# Side-chain swaps in a minibinder against Rothia general stress protein 16U

The site on general stress protein 16U from Rothia posed a mixed chemical problem. It consisted mostly of loops, in which aspartates and arginines lay among aromatic rings, leucines and exposed backbone. A helical binder had to cover the nonpolar surface without leaving charged or hydrogen-bonding groups buried and unpaired.

Target sequence: MAINLSKGQKLDLSKDSSLTQVRLGLGWDPIKTKGLFGRIKEKAVDLDASVIGYDAAGNLLEVVFYGSLRSVNGSIIHHGDNLTGAGEGDDEVIDINLPGVDARVAFLALVITSYSGDQFSNIDNAFVRVENVATRQEMARFSMTEKGSHTGLMVALLARVGRGWELRAIGDPLPGAARTPRDVIDPVKRYLV

Starting minibinder, 63 residues: DEELRKIFRYYYKSVTYLYKEYYEYGTITKEQAEEKLKKAFDQFIKSLRIYAEKKGLPFNYKQ

Structure prediction before any mutation:
Amino acid sequence: MAINLSKGQKLDLSKDSSLTQVRLGLGWDPIKTKGLFGRIKEKAVDLDASVIGYDAAGNLLEVVFYGSLRSVNGSIIHHGDNLTGAGEGDDEVIDINLPGVDARVAFLALVITSYSGDQFSNIDNAFVRVENVATRQEMARFSMTEKGSHTGLMVALLARVGRGWELRAIGDPLPGAARTPRDVIDPVKRYLV
Amino acid sequence: DEELRKIFRYYYKSVTYLYKEYYEYGTITKEQAEEKLKKAFDQFIKSLRIYAEKKGLPFNYKQ
Repeated sequence: MAINLSKGQKLDLSKDSSLTQVRLGLGWDPIKTKGLFGRIKEKAVDLDASVIGYDAAGNLLEVVFYGSLRSVNGSIIHHGDNLTGAGEGDDEVIDINLPGVDARVAFLALVITSYSGDQFSNIDNAFVRVENVATRQEMARFSMTEKGSHTGLMVALLARVGRGWELRAIGDPLPGAARTPRDVIDPVKRYLV
Repeated sequence: DEELRKIFRYYYKSVTYLYKEYYEYGTITKEQAEEKLKKAFDQFIKSLRIYAEKKGLPFNYKQ
């Protein structure tokens, strides 16, 4: 039974006793532009999803993205160009084995950056969905209508709470020229509460 | 074909970032860079093989 999250809402992931591995499916639609002779063209946008791990003090621990597909202990896996098992509309898939995440990690930030430098005014219908891998049931979805000149987006945060994890829907633009996850390591820190 | 373009763009981005890690950032050793490059290329070839099978196209590269 999927929950539609709104900006600022939280989901306690520990309430589903069957949940160990969560799948984050991210998707967006390219904008349509008018080409030669009035033909409609879809502008290619090159967005990338990343998970950035921080300790409780906000120190960077690791980044999982196209440049490094797996966390050191293998608990966080970016599927790269492999969409096997992706949901309809997913452009990127990241799996997290929540119990296996390194004990030092207090926060996992889910961000989107524009490799090509295209602004978020150039995309439509961005979303993140959360799936329980064991049951293949979508647990939650956060749809974002964010528009603007930013090239980075703070999508969501997984925060360690007690012995479990809490998902926090954020959906805020990230400042500066945010083309890779390296560019947003510092601006993400204000969300690590 | 959008699927094929994604395979090529993913490989390009992976190698470009790896190049920055070694030459610009200095955060990895030469041996780490070589290992990362091999993994990126192996994944690229695997993706092309899967794509070719899906489309019924021949694929003659050996890893």

All structures and binding outcomes were computed predictions, with no measured affinities behind them. Each trial applied one or two swaps to the incumbent, the best design at that point, and was compared with it.

Trial 1. K39Q replaced a lysine on binder helix 2 that had no steady contact with the target. The swap was predicted to be beneficial and was carried forward. Gln39 rested against target Arg70, plausibly because a neutral amide approaches arginine more easily than another positive charge does. Binder Ile7 and Lys36 also gained contacts with target Leu83 and Ser68, respectively, while binder Lys6 and Ser47 lost hydrogen bonds.

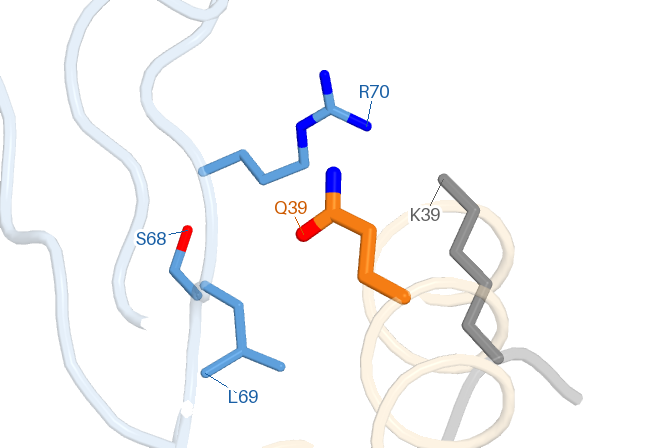
K39Q beside target Ser68, Leu69 and Arg70, with the old side chain gray, the new one orange and target residues blue. Each close-up shows one of several predicted models, with close polar atoms joined by dashes; the discussion ignores those that don't recur across predictions.

Trial 2. I7V and K13A shortened two helix 1 residues. Ile7 had touched target Leu83, while Lys13 had lain against target Tyr66 and Tyr115 and formed salt bridges with Asp46 and Asp48. The variant underperformed in silico and was dropped. The binder shifted, Val7 made no steady contact, and Ala13 reached only Tyr66. Losing the lysine's charge pairing was a likely cost, although the swaps were not separated here.

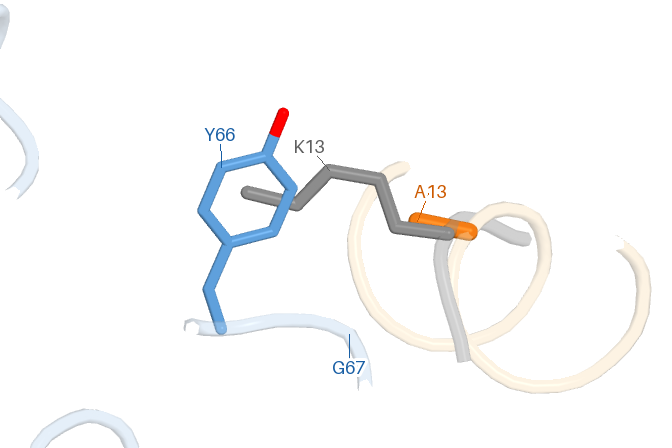
K13A near target Tyr66 and Gly67, with the old binder laid onto the new pose.

Trial 3. S14Y and Y25M altered helix 1, where Ser14 had hydrogen-bonded to the backbone of target Tyr66 and Tyr25 had leaned on target Arg182. The pair was predicted to be strongly deleterious, and the incumbent stood. No reliable binding arrangement emerged. A tyrosine may not fit where serine sat so close to the target backbone, but removing the ring at position 25 could also have contributed.

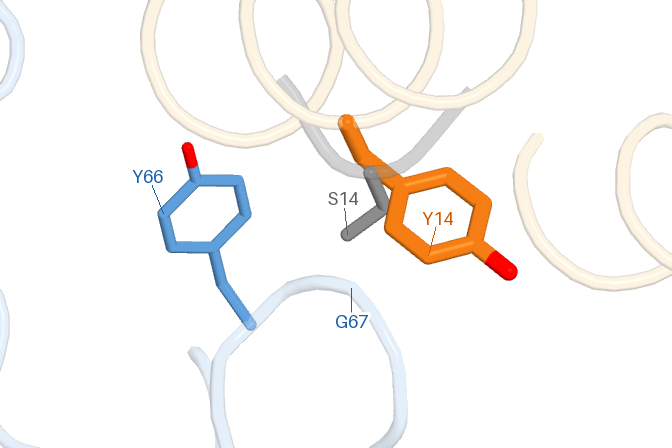
S14Y with target Tyr66 and Gly67.

Trial 4. I7F on helix 1 and S47E on helix 2 changed two neighbours of target Leu83, which Ile7 had contacted and Ser47 had only grazed. This variant underperformed badly in silico and was discarded. It could not be placed on the target with confidence. Crowding by phenylalanine and repulsion between glutamate and nearby target Asp81 were both possible causes.

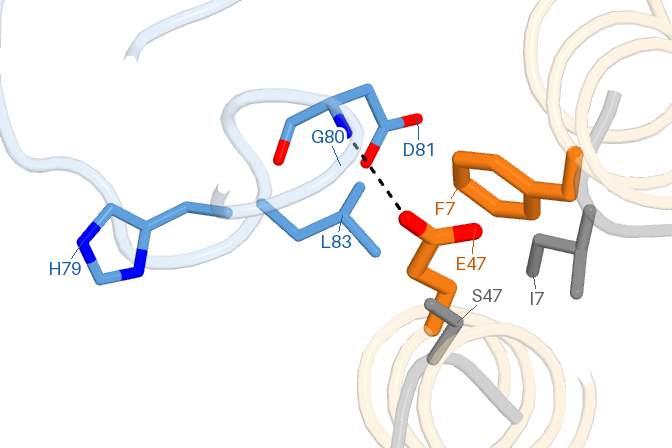
S47E and I7F around target His79, Gly80, Asp81 and Leu83.

Trial 5. K6N on helix 1 and A40K on helix 2 replaced residues in marginal contact with target Asp81 and Leu69, respectively. The combination was predicted to be deleterious and was not kept. Asn6 remained peripheral, while Lys40 hydrogen-bonded to the backbone of target Gly67 and binder Ser47 bonded to Asp81. However, binder Ile7, Ser14 and Lys36 all lost interactions, which may have outweighed those gains.

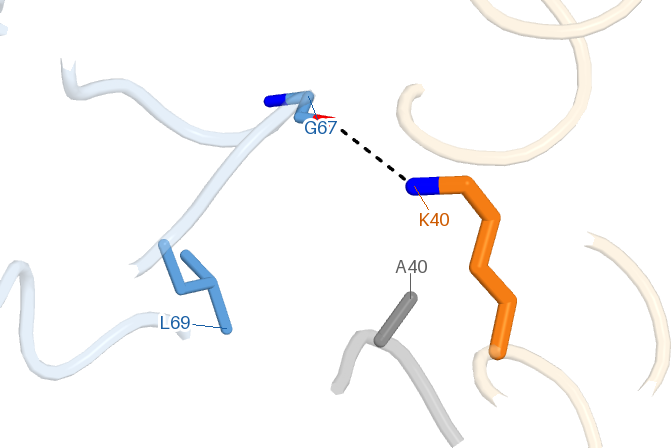
A40K beside target Gly67 and Leu69.

Trial 6. R9H and Q43H put a histidine on each helix. Arg9 had formed a salt bridge with target Asp46, and Gln43 had touched target Leu69 and hydrogen-bonded to the backbone of target His79. The variant outperformed the incumbent in silico and replaced it. His9 hydrogen-bonded to Asp46 and met target Tyr115, while His43 lay against target Leu69 and Gly80 and bonded to Asp81. Compact polar rings seemed suited to packing beside aspartates, though neither swap could be credited alone.

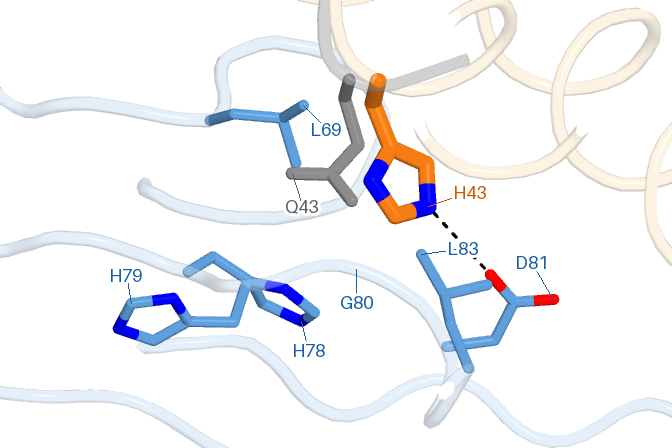
Q43H among target Leu69, His79, Gly80 and Asp81.

Trial 7. S14A and L18A trimmed helix 1, where Ser14 had bonded to the backbone of target Tyr66 and Leu18 had brushed target Gly67. Predicted to be deleterious, the pair was set aside. Ala14 only skimmed those two target residues, Ala18 had no steady partner, and binder Gln39 lost its hydrogen bond to the backbone of target Arg70. The missing serine hydroxyl offered the simplest explanation, without excluding a role for the leucine.

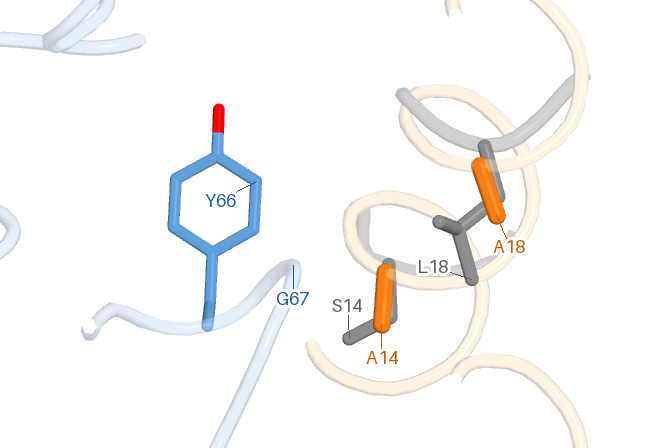
S14A and L18A opposite target Tyr66 and Gly67.

Trial 8. Y10M removed a helix 1 ring that had rested on target Tyr66, Gly80 and Asp81. Methionine underperformed in silico, so tyrosine stayed. Met10 still reached Tyr66 and Gly80 but not Asp81, and binder His43 traded its contacts with Gly80 and Asp81 for target His79. The tyrosine therefore appeared both to cover this patch and to help position the histidine.

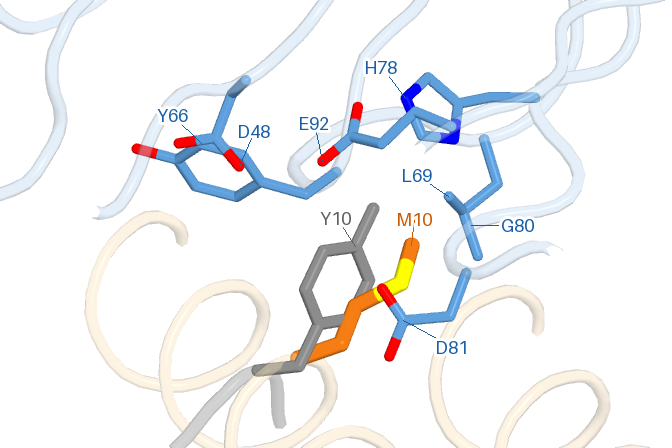
Y10M amid target residues including Tyr66, Gly80 and Asp81.

Trial 9. L18D was combined with Q39W. On helix 1, Leu18 had lightly touched target Gly67; on helix 2, Gln39 by now lay against target Leu69 and Arg70 and hydrogen-bonded to their backbone. The predicted effect was strongly deleterious, and neither swap was retained. With no dependable pose, the cause remained uncertain. Tryptophan probably could not reproduce the amide's bonding, and aspartate may have placed a charge in poorly hydrated surroundings.

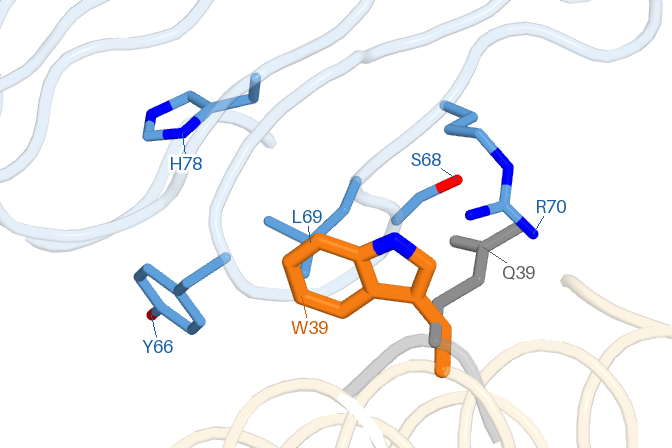
Q39W near target Ser68, Leu69 and Arg70, with the variant laid onto the earlier design's pose.

Trial 10. E21Y on helix 1 and A40W on helix 2 introduced aromatic rings. Glu21 had formed a salt bridge with target Arg182, and Ala40 had just reached target Leu69. In silico, the variant underperformed by a wide margin, leaving the incumbent unchanged. Its position on the target was unresolved. Tryptophan may have needed more room than the alanine site offered, although the glutamate swap could have shared the blame.

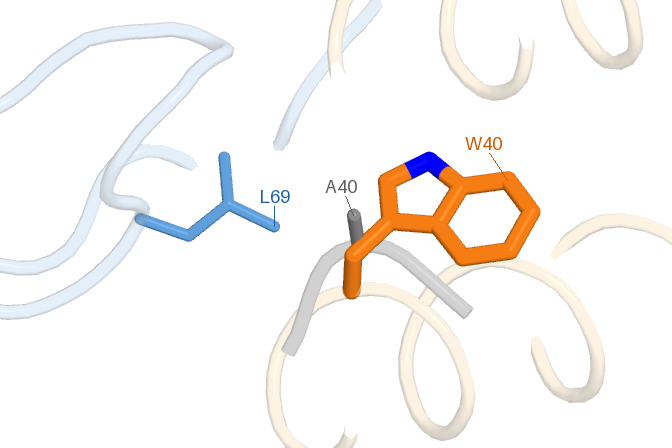
A40W next to target Leu69.

Trial 11. Y10N and K36S installed small polar residues. Tyr10 on helix 1 had covered target Tyr66, Gly80 and Asp81, and Lys36 on helix 2 had touched and hydrogen-bonded to target Ser68. Together they were predicted to be strongly deleterious and were rejected. No trustworthy complex was obtained, and shortening either side chain might have removed needed support.

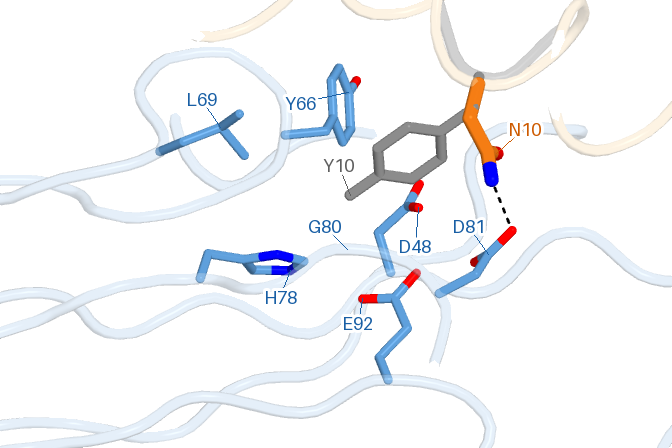
Y10N with surrounding target residues, including Tyr66, Leu69 and Asp81.

Trial 12. Y10N was made alone, again replacing the ring that lay on target Tyr66, Gly80 and Asp81. It underperformed severely in silico and was not adopted. Asn10 hydrogen-bonded to Asp81 but lost the ring's packing, and binder His43 again left Gly80 and Asp81 for target His79. This swap was thus sufficient for a large penalty without K36S. The milder loss with methionine suggested that position 10 depended more on bulk and nonpolar surface than on a hydrogen bond.

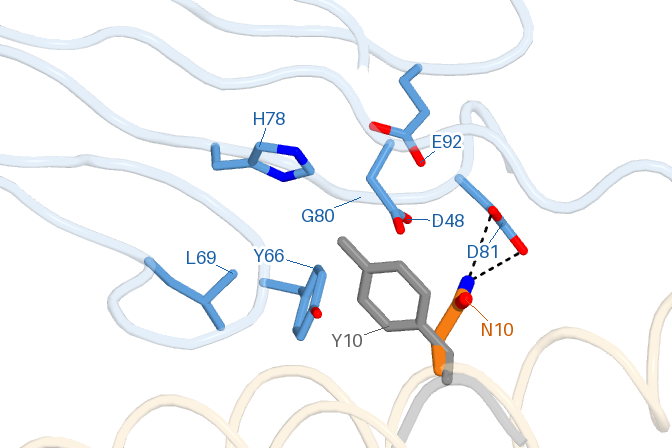
Y10N facing target Tyr66, Gly80 and Asp81.

Trial 13. L18I and Y25W modified helix 1, where Leu18 had grazed target Gly67 and Tyr25 had lain against target Arg182. The swaps were predicted to be beneficial, and both entered the incumbent. Ile18 and Trp25 kept the same partners, binder Tyr17 exchanged contact with Gly67 for target Thr180, and binder Glu21 lost its salt bridge to Arg182. The broader indole ring may have made a better surface for arginine, but its effect was not separated from that of the isoleucine.

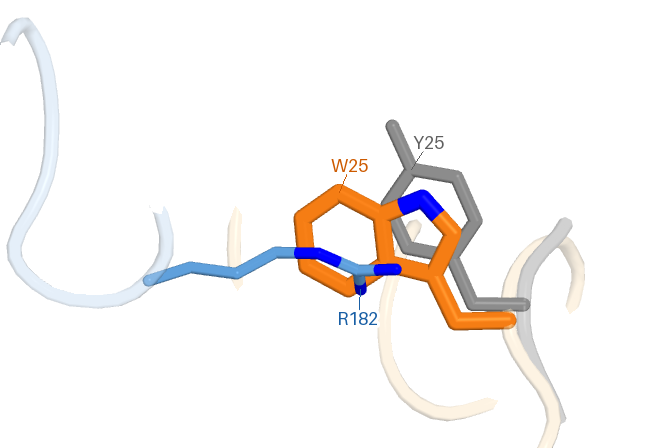
Y25W beside target Arg182.

Trial 14. E21D shortened a helix 1 glutamate that now made only faint contact with target Gly67. The swap was predicted to be neutral, and the incumbent was retained. Asp21 had no steady target contact, consistent with a peripheral position. Binder Gln39 also lost its hydrogen bond to the backbone of target Arg70, at no evident cost.

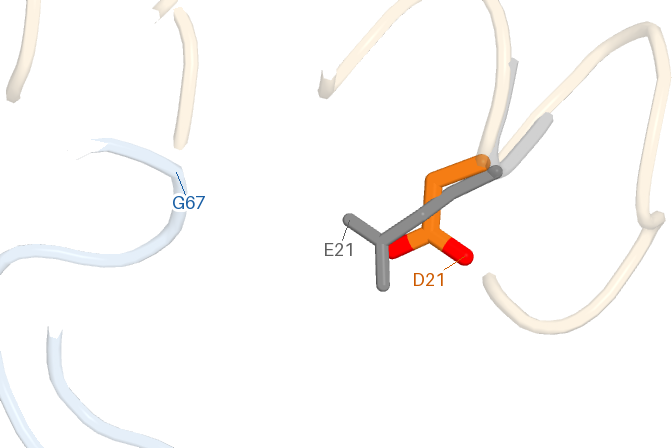
E21D near target Gly67.

Trial 15. I7V removed a methyl group from the helix 1 residue touching target Leu83. The variant performed about as well as the incumbent in silico and did not displace it. Val7 lost the Leu83 contact, which apparently contributed little. This pointed to K13A as the main liability in trial 2, although the surrounding design had since changed.

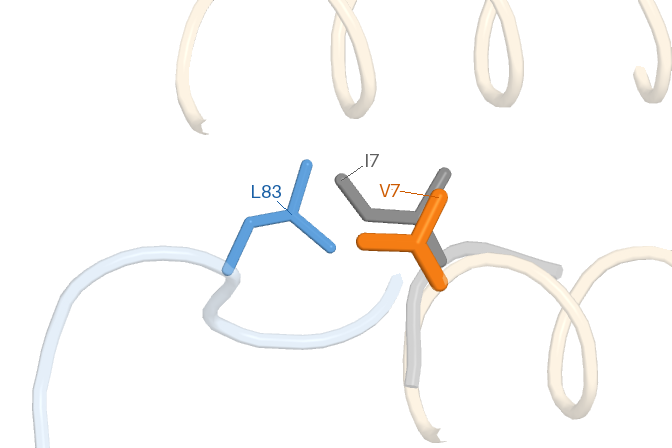
I7V next to target Leu83.

Trial 16. H9Y replaced the helix 1 histidine that had hydrogen-bonded to target Asp46 and touched target Tyr115. Tyrosine was predicted to be deleterious, so histidine remained. Tyr9 kept the Tyr115 contact but lost the bond to Asp46. Both arginine and histidine had engaged that aspartate, suggesting that ring packing alone was not enough here.

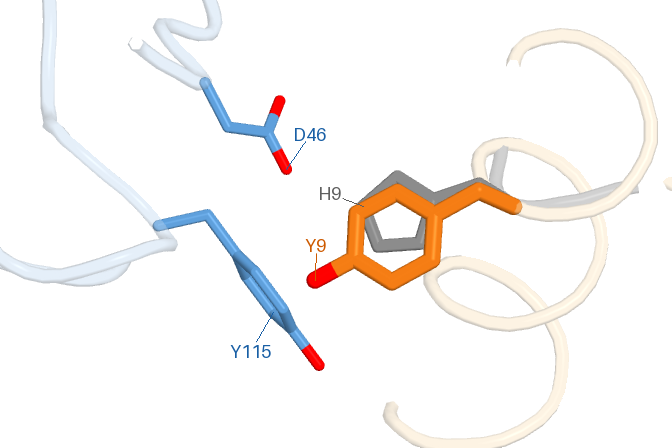
H9Y with target Asp46 and Tyr115.

The best design overall came from trial 13 and carried R9H, L18I, Y25W, K39Q and Q43H. It far outperformed the starting design in silico, and its interface was predicted with confidence.

Final sequence: DEELRKIFHYYYKSVTYIYKEYYEWGTITKEQAEEKLKQAFDHFIKSLRIYAEKKGLPFNYKQ

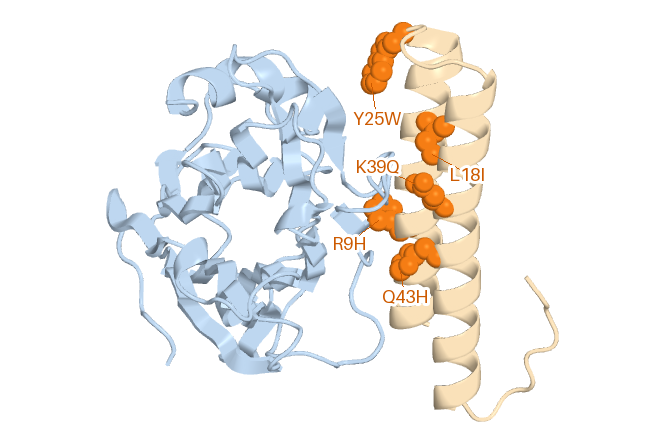
The whole final complex, with the target pale blue, the binder pale orange and side chains that differ from the start shown as orange spheres.

On binder helix 1, the predictions favored an aromatic ring at position 10 over target Tyr66, Gly80 and Asp81, and a hydrogen-bond donor such as histidine at position 9 for target Asp46. Paired swaps gave less direct support for lysine at 13 against target Asp46 and Asp48, a small hydroxyl at 14 for the target backbone, and a broad aromatic at 25 against target Arg182. Binder Tyr17 contacted target Phe65, Tyr66 and Thr180 but was never varied. On helix 2, the predictions favored a neutral amide at 39 beside target Leu69 and Arg70 and, again from a paired swap, histidine at 43 for target Asp81.

Binder positions 7 and 21 tolerated modest shortening. The predictions argued most clearly against removing the ring at 10 or leaving target Asp46 without its partner at 9. Bulky rings at 7, 14, 21, 39 or 40 and acidic residues at 18 or 47 also warranted caution, although each was tested only alongside another swap.